# Edits to a minibinder against a putative ATP-dependent zinc protease domain-containing protein

The target is a putative ATP-dependent zinc protease domain-containing protein.

Target sequence: MDKKVIGRVDVVNFPKLNLNEISIKIDTGAYTSSIHCKDIEEVDGVLKCKFLDDTHPNYNGKEFSFTNYDVVYVRSSNGQVDVRYSIDSNIKIFNKVYKISLSLSSRDDMRYPVLIGRKFLTKKFIVDTEFSNLSFEATSQENTKDVSSEIL

Starting binder sequence: QESEEEDEDSPKFYIFEDDDGNERIYISNSNPSRFAKELLRAVREWKAAGLSGDELMKRITERMQAFVKDNPGAVLSEEEPEEDEEEEEEQ

The predicted pose of the binder on its target:
């Protein structure tokens, strides 16, 4: 299976979350992928959140509720233990839809609400930090393959 | 058959170290598990009490091991949970 080259940042869609043209950052320093959320709350087994926040043009204020999610306790090298919630979703990138686990993050990164980690990248992509928006541009360039080989 | 769908599907527990050296305790099927909810509350209390990360992970592991011992349907793995690969684009 040929790996695709992915740059340091891109613009992609998350179909199950109805999020389109979302800026992502490729973060090989992170194991798990994450998405910025507001109002993350778990009450009696129901996990609720709103994806992104009102500083993002794609924010719609929709509250999602999950009854199927995972809890992850992570002890990093700095000695702290973080409690994280993870959901299963999908991502459309290079015109393909992949399954992806997304950790819900309350961190505010106004430029890149989604970070893509090594868990997703492994076996699928080669990261080349010289480039950006390779998936977004490849989608646009599919319409430039016209009859340019008439010399035959 | 409500009891076979929820009560008999015990949480699956995974304890592993990722390739950055971070220890992860992953609990799948966390809802509606009473154990997982009670554990989460205990972890919050322990963090508020100032326990170190090593002590937190030790206590979480001990609670999980005790649960597995008392609940034969529960599964504990020292390997990373399997990840779904590619989802085909379709209707």

All structures and effects described here come from computation, with no experimental measurement.

## 1. D18E and R44P

In the starting binder, Asp18 rests against target Tyr31, and Arg44, in the first helix, hydrogen-bonds to target Tyr85. The edits are predicted to weaken binding. Glu18 keeps its contact, but Pro44 loses the hydrogen bond and, lacking a backbone NH, probably disturbs the helix.

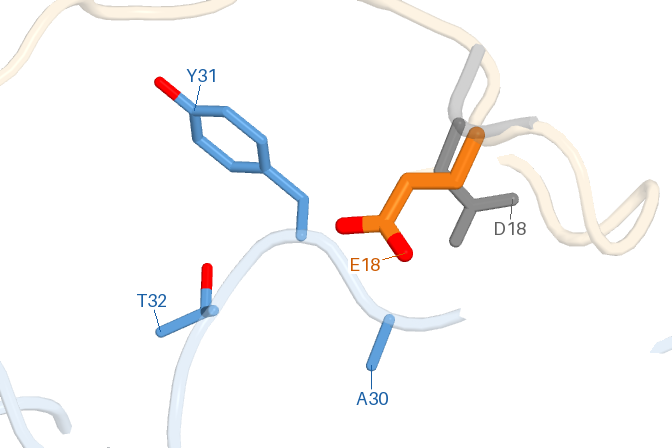
D18E near target Tyr31, with the old binder overlaid on the new pose (old side chain gray, new orange, target blue). Dashes in these pictures mark polar contacts in a single prediction; some don't hold up in repeat predictions, and the text doesn't count them.

## 2. Y26R and E83D

Binder Tyr26, on the second strand, touches target Val72 and hydrogen-bonds to Asp70, while binder Glu83, in the tail, lies against target Lys119. This design ranks higher and becomes the parent. Arg26 forms salt bridges with target Asp70 and Asp88. Asp83 pairs with target Lys119, packs against Ile100 and Phe120, and hydrogen-bonds to the Ser101 backbone. Better charge matching at either site may explain the gain.

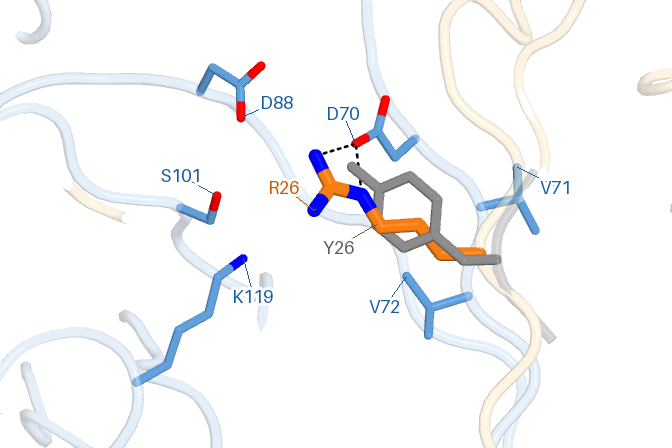
Y26R with target Asp70, Val72, Asp88 and Lys119.

## 3. D20A and R26H

Binder Asp20 forms a salt bridge with target Arg118, as Arg26 does with target Asp70 and Asp88. Predicted affinity decreases. Ala20 makes no lasting contact, and His26 keeps its packing but offers Asp70 only a hydrogen bond. Losing either charge could be responsible.

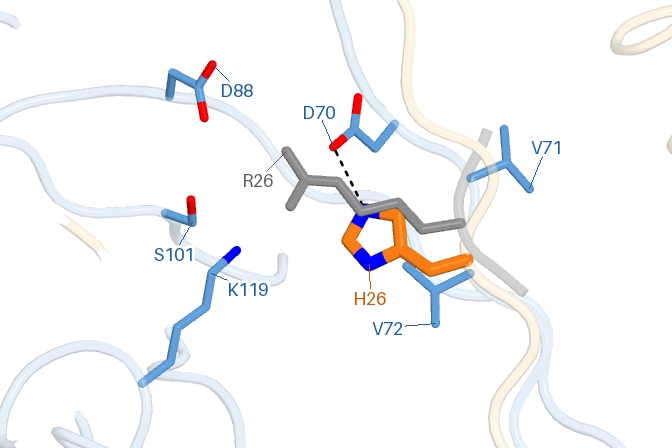
R26H with target Asp70, Val72 and Asp88.

## 4. M57V and P81Q

Met57, in the binder's second helix, packs against target Arg75 and Val81, and binder Pro81 grazes target Lys119. The result is a poorer predicted binder. Gln81 stays peripheral, while Val57 no longer reaches target Val81, suggesting that methionine's length matters.

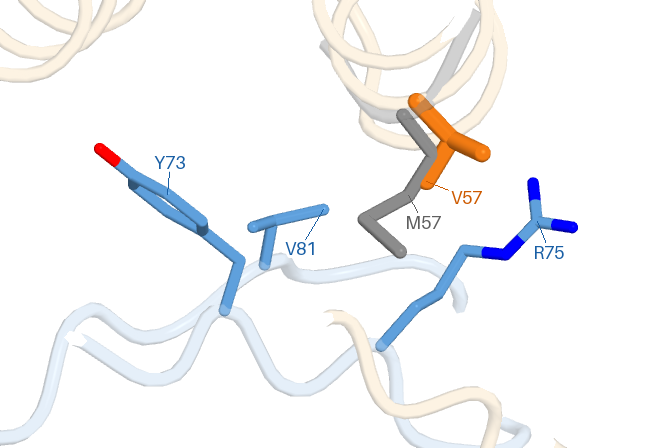
M57V with target Tyr73, Arg75 and Val81.

## 5. D19Q and D54R

Binder Asp19 and Asp54 form salt bridges with target Arg118 and Arg75, respectively. The design ranks level with the parent. Gln19 hydrogen-bonds to Arg118 and touches target Tyr31. Arg54 sits against Arg75 despite their like charges, perhaps tolerated because binder Glu23 now pairs with that target arginine.

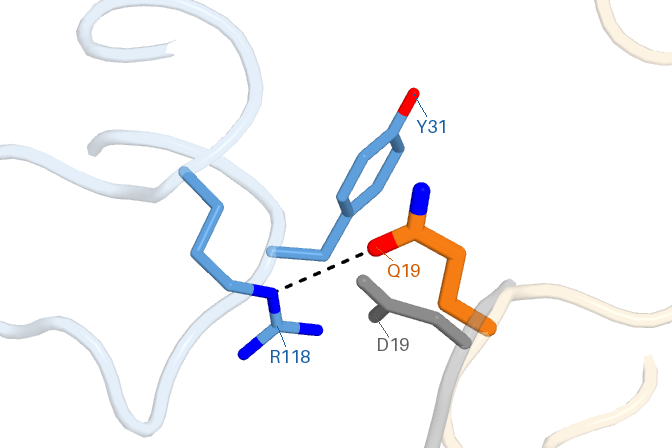
D19Q with target Tyr31 and Arg118.

## 6. D19Y and D54I

The same binder aspartates, paired with target Arg118 and Arg75, now become bulkier and more hydrophobic. These edits are predicted to be harmful. Tyr19 only brushes Arg118, and Ile54 packs against Arg75. Design 5 also gives up both salt bridges, so the difference may lie in its retaining polar side chains.

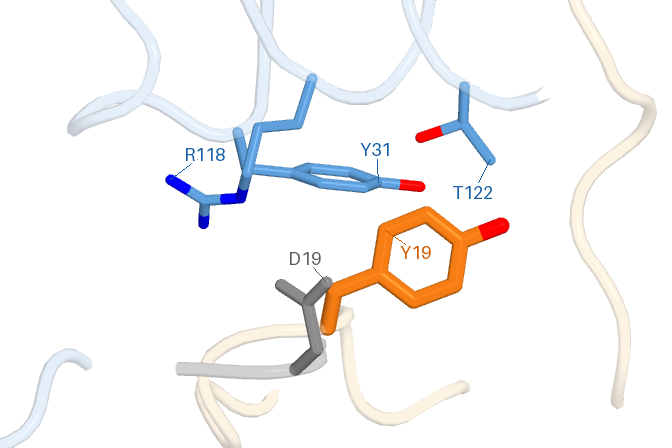
D19Y with target Tyr31, Arg118 and Thr122.

## 7. D84Y and E85W

In the binder's tail, Asp84 makes a backbone hydrogen bond with target Lys99, and Glu85 leans on target Tyr98. Predicted affinity is essentially unchanged. Tyr84 trades the hydrogen bond for packing on Lys99, and Trp85 hardly reaches the surface. Aromatic bulk seems to find no pocket here.

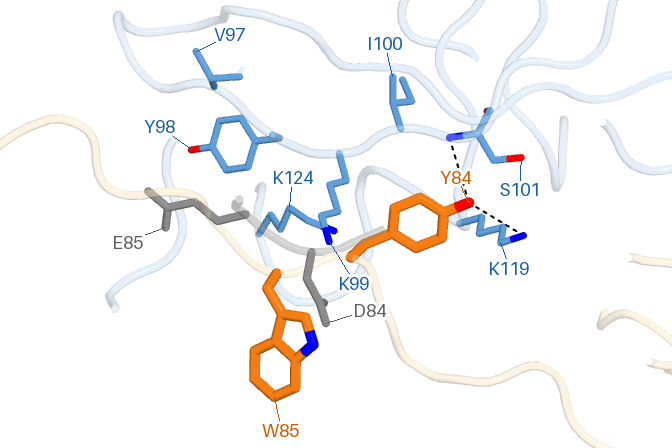
D84Y and E85W with target Tyr98 and Lys99.

## 8. D83I and D84E

Binder Asp83 engages target Ile100, Ser101, Lys119, Phe120 and Lys124, while Asp84 bonds to the backbone of target Lys99. The pair of edits is predicted to be harmless. Ile83 packs on Lys99 and Lys119, and Glu84 only skims Lys99. Asp83's polar contacts thus look replaceable, which hints that Arg26 matters more in design 2.

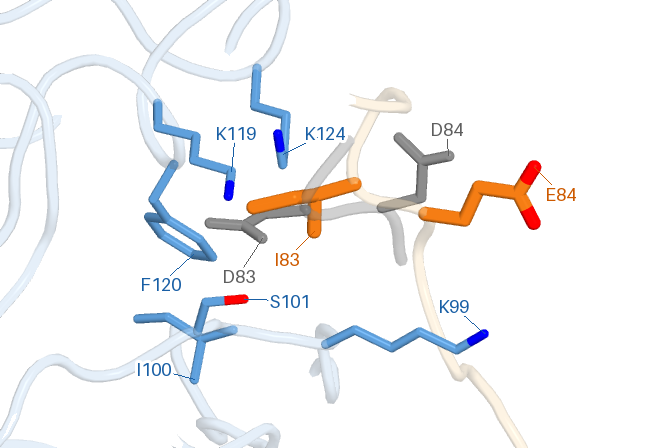
D83I and D84E with target Lys99, Ser101 and Lys119.

## 9. E23K and E88Q

Binder Glu23, on the second strand, pairs through its backbone with target Arg75, and binder Glu88 grazes target Lys96. The ranking barely moves. Gln88 has no stable contact, and Lys23 keeps the backbone bond despite bringing like charges together. The main chain probably does most of the work at position 23.

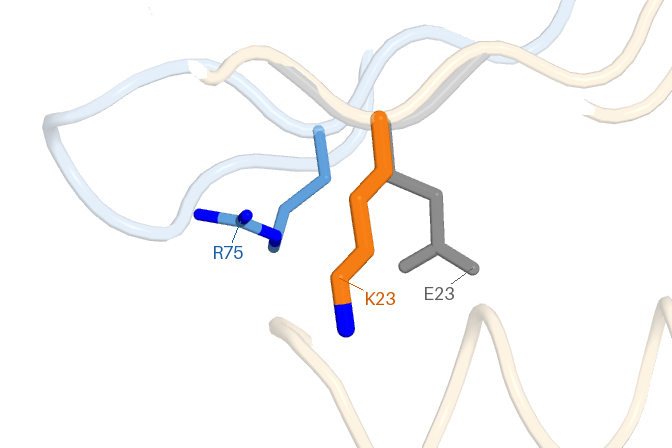
E23K beside target Arg75.

## 10. D19N and D20Q

Both binder aspartates, in the loop between the strands, form salt bridges with target Arg118. Replacing them with amides is predicted to weaken binding. Asn19 hydrogen-bonds to the backbone of target Gly29, and Gln20 makes no steady contact. Considering designs 3 and 5 too, Asp20 looks the more valuable charge, though it is never edited alone.

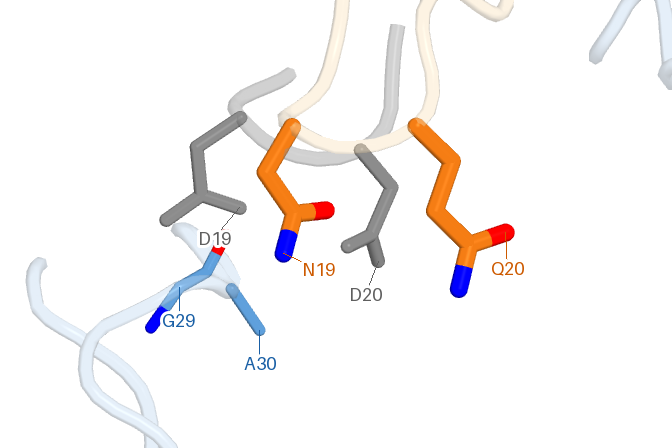
D19N and D20Q near target Gly29 and Ala30, with the old binder overlaid on the new pose.

## 11. I25L and V43I

Binder Ile25, on the second strand, and Val43, on the first helix, both pack against target Tyr73, and Ile25 also pairs with its backbone. Predicted affinity decreases sharply. Ile43 still touches the ring, but Leu25 keeps only the backbone bond. Binder Leu39 also loses Tyr73, and Arg44 loses target Tyr85. The cluster appears too closely fitted for even conservative edits.

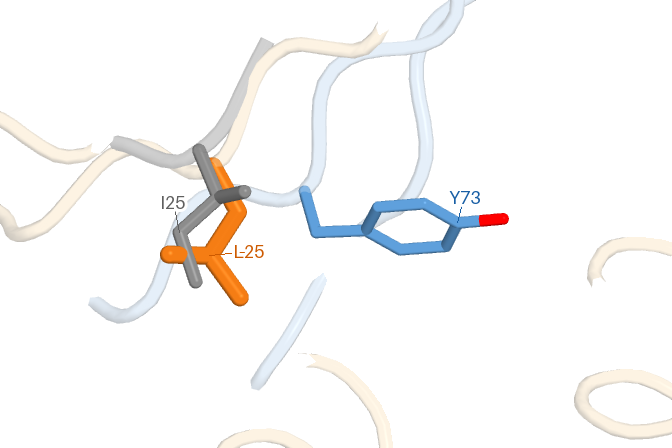
I25L beside target Tyr73.

## 12. R24Y and E87V

Binder Arg24 packs on target Tyr31 and Val74 but lies near the like-charged target Arg84. In the tail, binder Glu87 has no lasting contact. This is a better predicted binder and the new parent. Tyr24 keeps the Val74 contact without the repulsion. Val87, a good strand former, pairs with the backbone of target Val97 and packs on Lys99. Either edit could account for the gain.

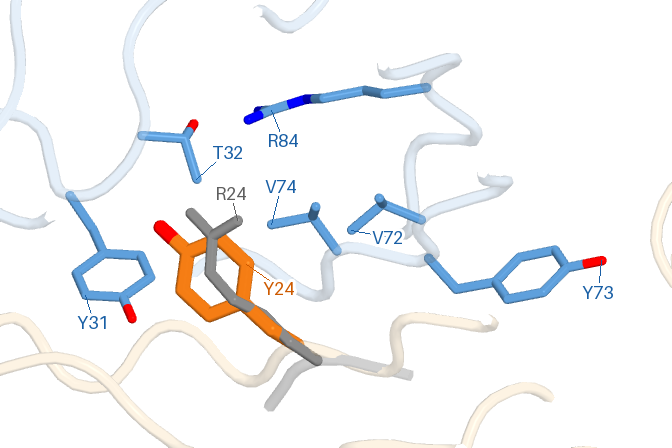
R24Y with target Tyr31, Val74 and Arg84.

## 13. P32Q and L39Y

Binder Pro32, in a loop, lightly touches target Gly45 and Thr67, and Leu39, in the first helix, packs against target Tyr73. The design ranks far lower. Gln32 makes no stable contact. Tyr39 still meets Tyr73, but binder Arg44 loses its bond to target Tyr85. The larger ring may displace the helix, or the loop may need proline's rigidity.

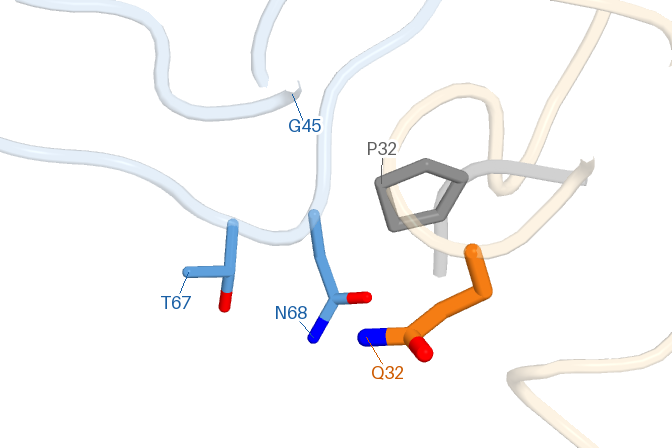
P32Q with target Gly45, Thr67 and Asn68.

## 14. K47E and G53S

Lys47, in the binder's first helix, hydrogen-bonds to the backbone of target Val81, and Gly53, in the second, grazes target Arg75, Gly79 and Val81. Binding is predicted to stay about the same. Glu47 loses its bond, while Ser53 gains one involving the backbone with target Arg75 and touches Gln80. The effects may cancel, or both may be small.

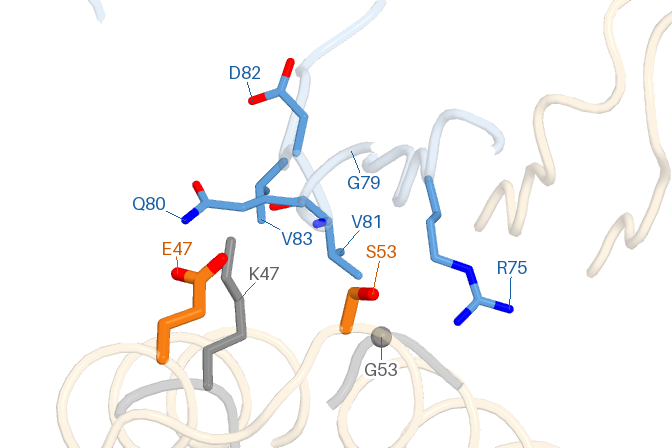
G53S and K47E with target Arg75, Gln80 and Val81.

## 15. Y24D and L40M

Binder Tyr24 packs on target Val74, while Leu40, in the first helix, packs on target Tyr73 and Val83. The outcome is a much poorer predicted binder. Asp24 still touches Val74, but Met40 shifts to target Val71 and Tyr85, and binder Arg44 again loses its bond to Tyr85. Disrupted packing around Tyr73 is a plausible cause, as is aspartate's poor fit in a strand.

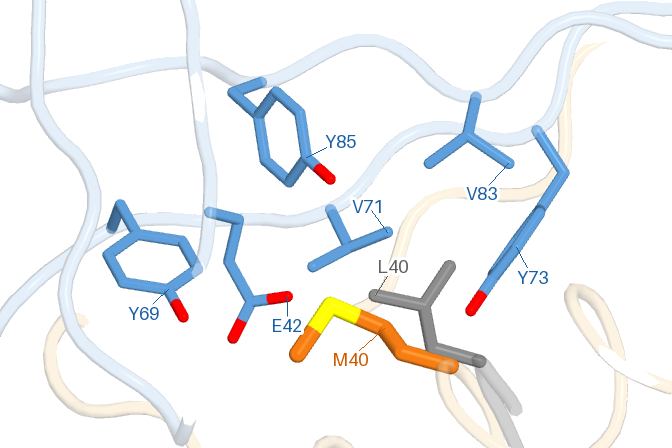
L40M with target Val71, Tyr73, Val83 and Tyr85.

## 16. D19I and N31H

In the current parent, binder Asp19 only brushes target Arg118, and binder Asn31 sits loosely by target Thr67 and Asn68. The edits are predicted to be neutral. Ile19 and His31 remain just as marginal, so these loop positions probably contribute little.

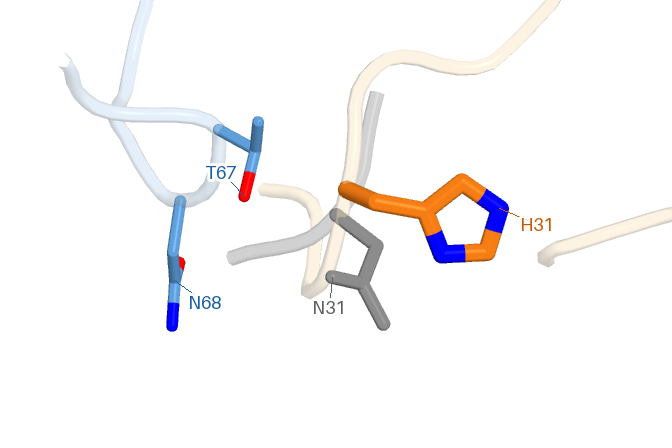
N31H with target Thr67 and Asn68.

## 17. D84G and E85Q

Binder Asp84 now makes only glancing contact with target Lys99 and Lys124, as does Glu85 with target Val97, Tyr98 and Lys99. Predicted affinity increases, and this design becomes the parent. Gly84 and Gln85 both form backbone hydrogen bonds with Lys99, and binder Val87 adds packing on Val97. Glycine's flexibility, or less crowding of negative charge, may let the tail settle along the target strand.

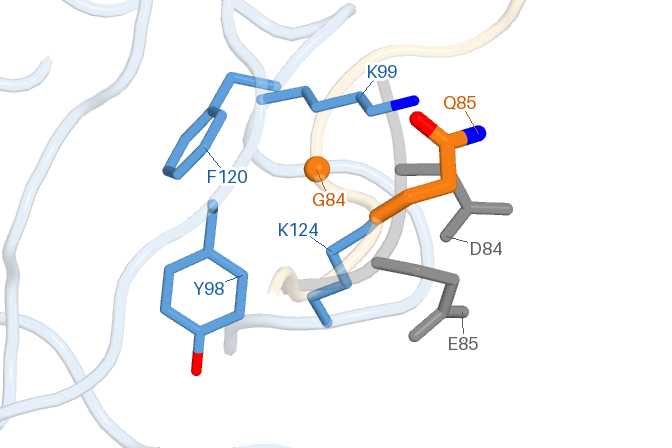
D84G and E85Q with target Tyr98, Lys99 and Lys124.

## 18. I27V and V43I

Binder Ile27 pairs with the backbone of target Val71, and binder Val43 packs against target Tyr73. The edits are predicted to weaken binding greatly. Val27 keeps its backbone bond, and both new residues touch Tyr73, but binder Leu40 loses that ring and Arg44 loses target Tyr85. V43I is shared with design 11, so its extra methyl group is the likelier cause, although no design isolates it.

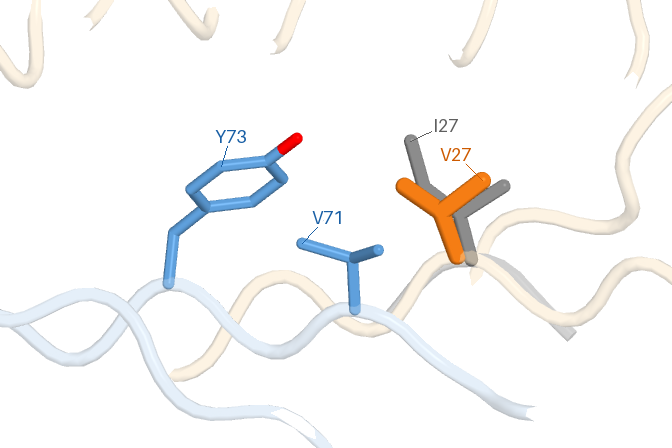
I27V with target Val71 and Tyr73.

## The best design and what the target favors

Design 17 ranks highest, far above the start, and its interface is predicted with confidence. It carries R24Y, Y26R, E83D, D84G, E85Q and E87V.

Final binder sequence: QESEEEDEDSPKFYIFEDDDGNEYIRISNSNPSRFAKELLRAVREWKAAGLSGDELMKRITERMQAFVKDNPGAVLSEEEPEDGQEVEEEQ

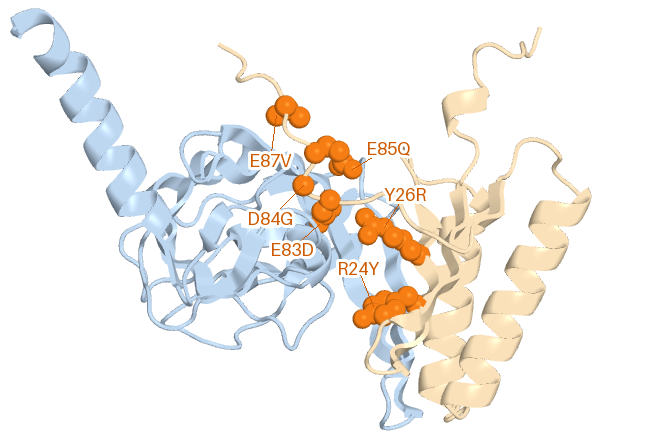
The final complex, with the target pale blue, the binder pale orange and the changed side chains as orange spheres.

The predictions favor a binder strand that pairs through residues 23, 25 and 27 with target Arg75, Tyr73 and Val71. Around target Tyr73, they favor closely fitted aliphatic side chains at binder Ile25, Leu39, Leu40 and Val43, with Met57 reaching target Val81. Every large predicted loss involves an edit in the Tyr73 cluster and breaks the bond from binder Arg44 to target Tyr85. Added bulk, altered branching and proline in the first helix are therefore best avoided.

Beside this core, the preferred binder residues are arginine at 26 for target Asp70, aspartate at 20 for target Arg118, and an uncharged aromatic at 24, near target Val74 and Arg84. The tail does best with Gly84, Gln85 and Val87 making backbone bonds to target Lys99 and Val97, while large aromatics at 84 and 85 bring no predicted gain. Binder positions 23, 31, 47, 53, 83 and 88 tolerate the substitutions tried. Since all edits come in pairs, these individual preferences remain inferences.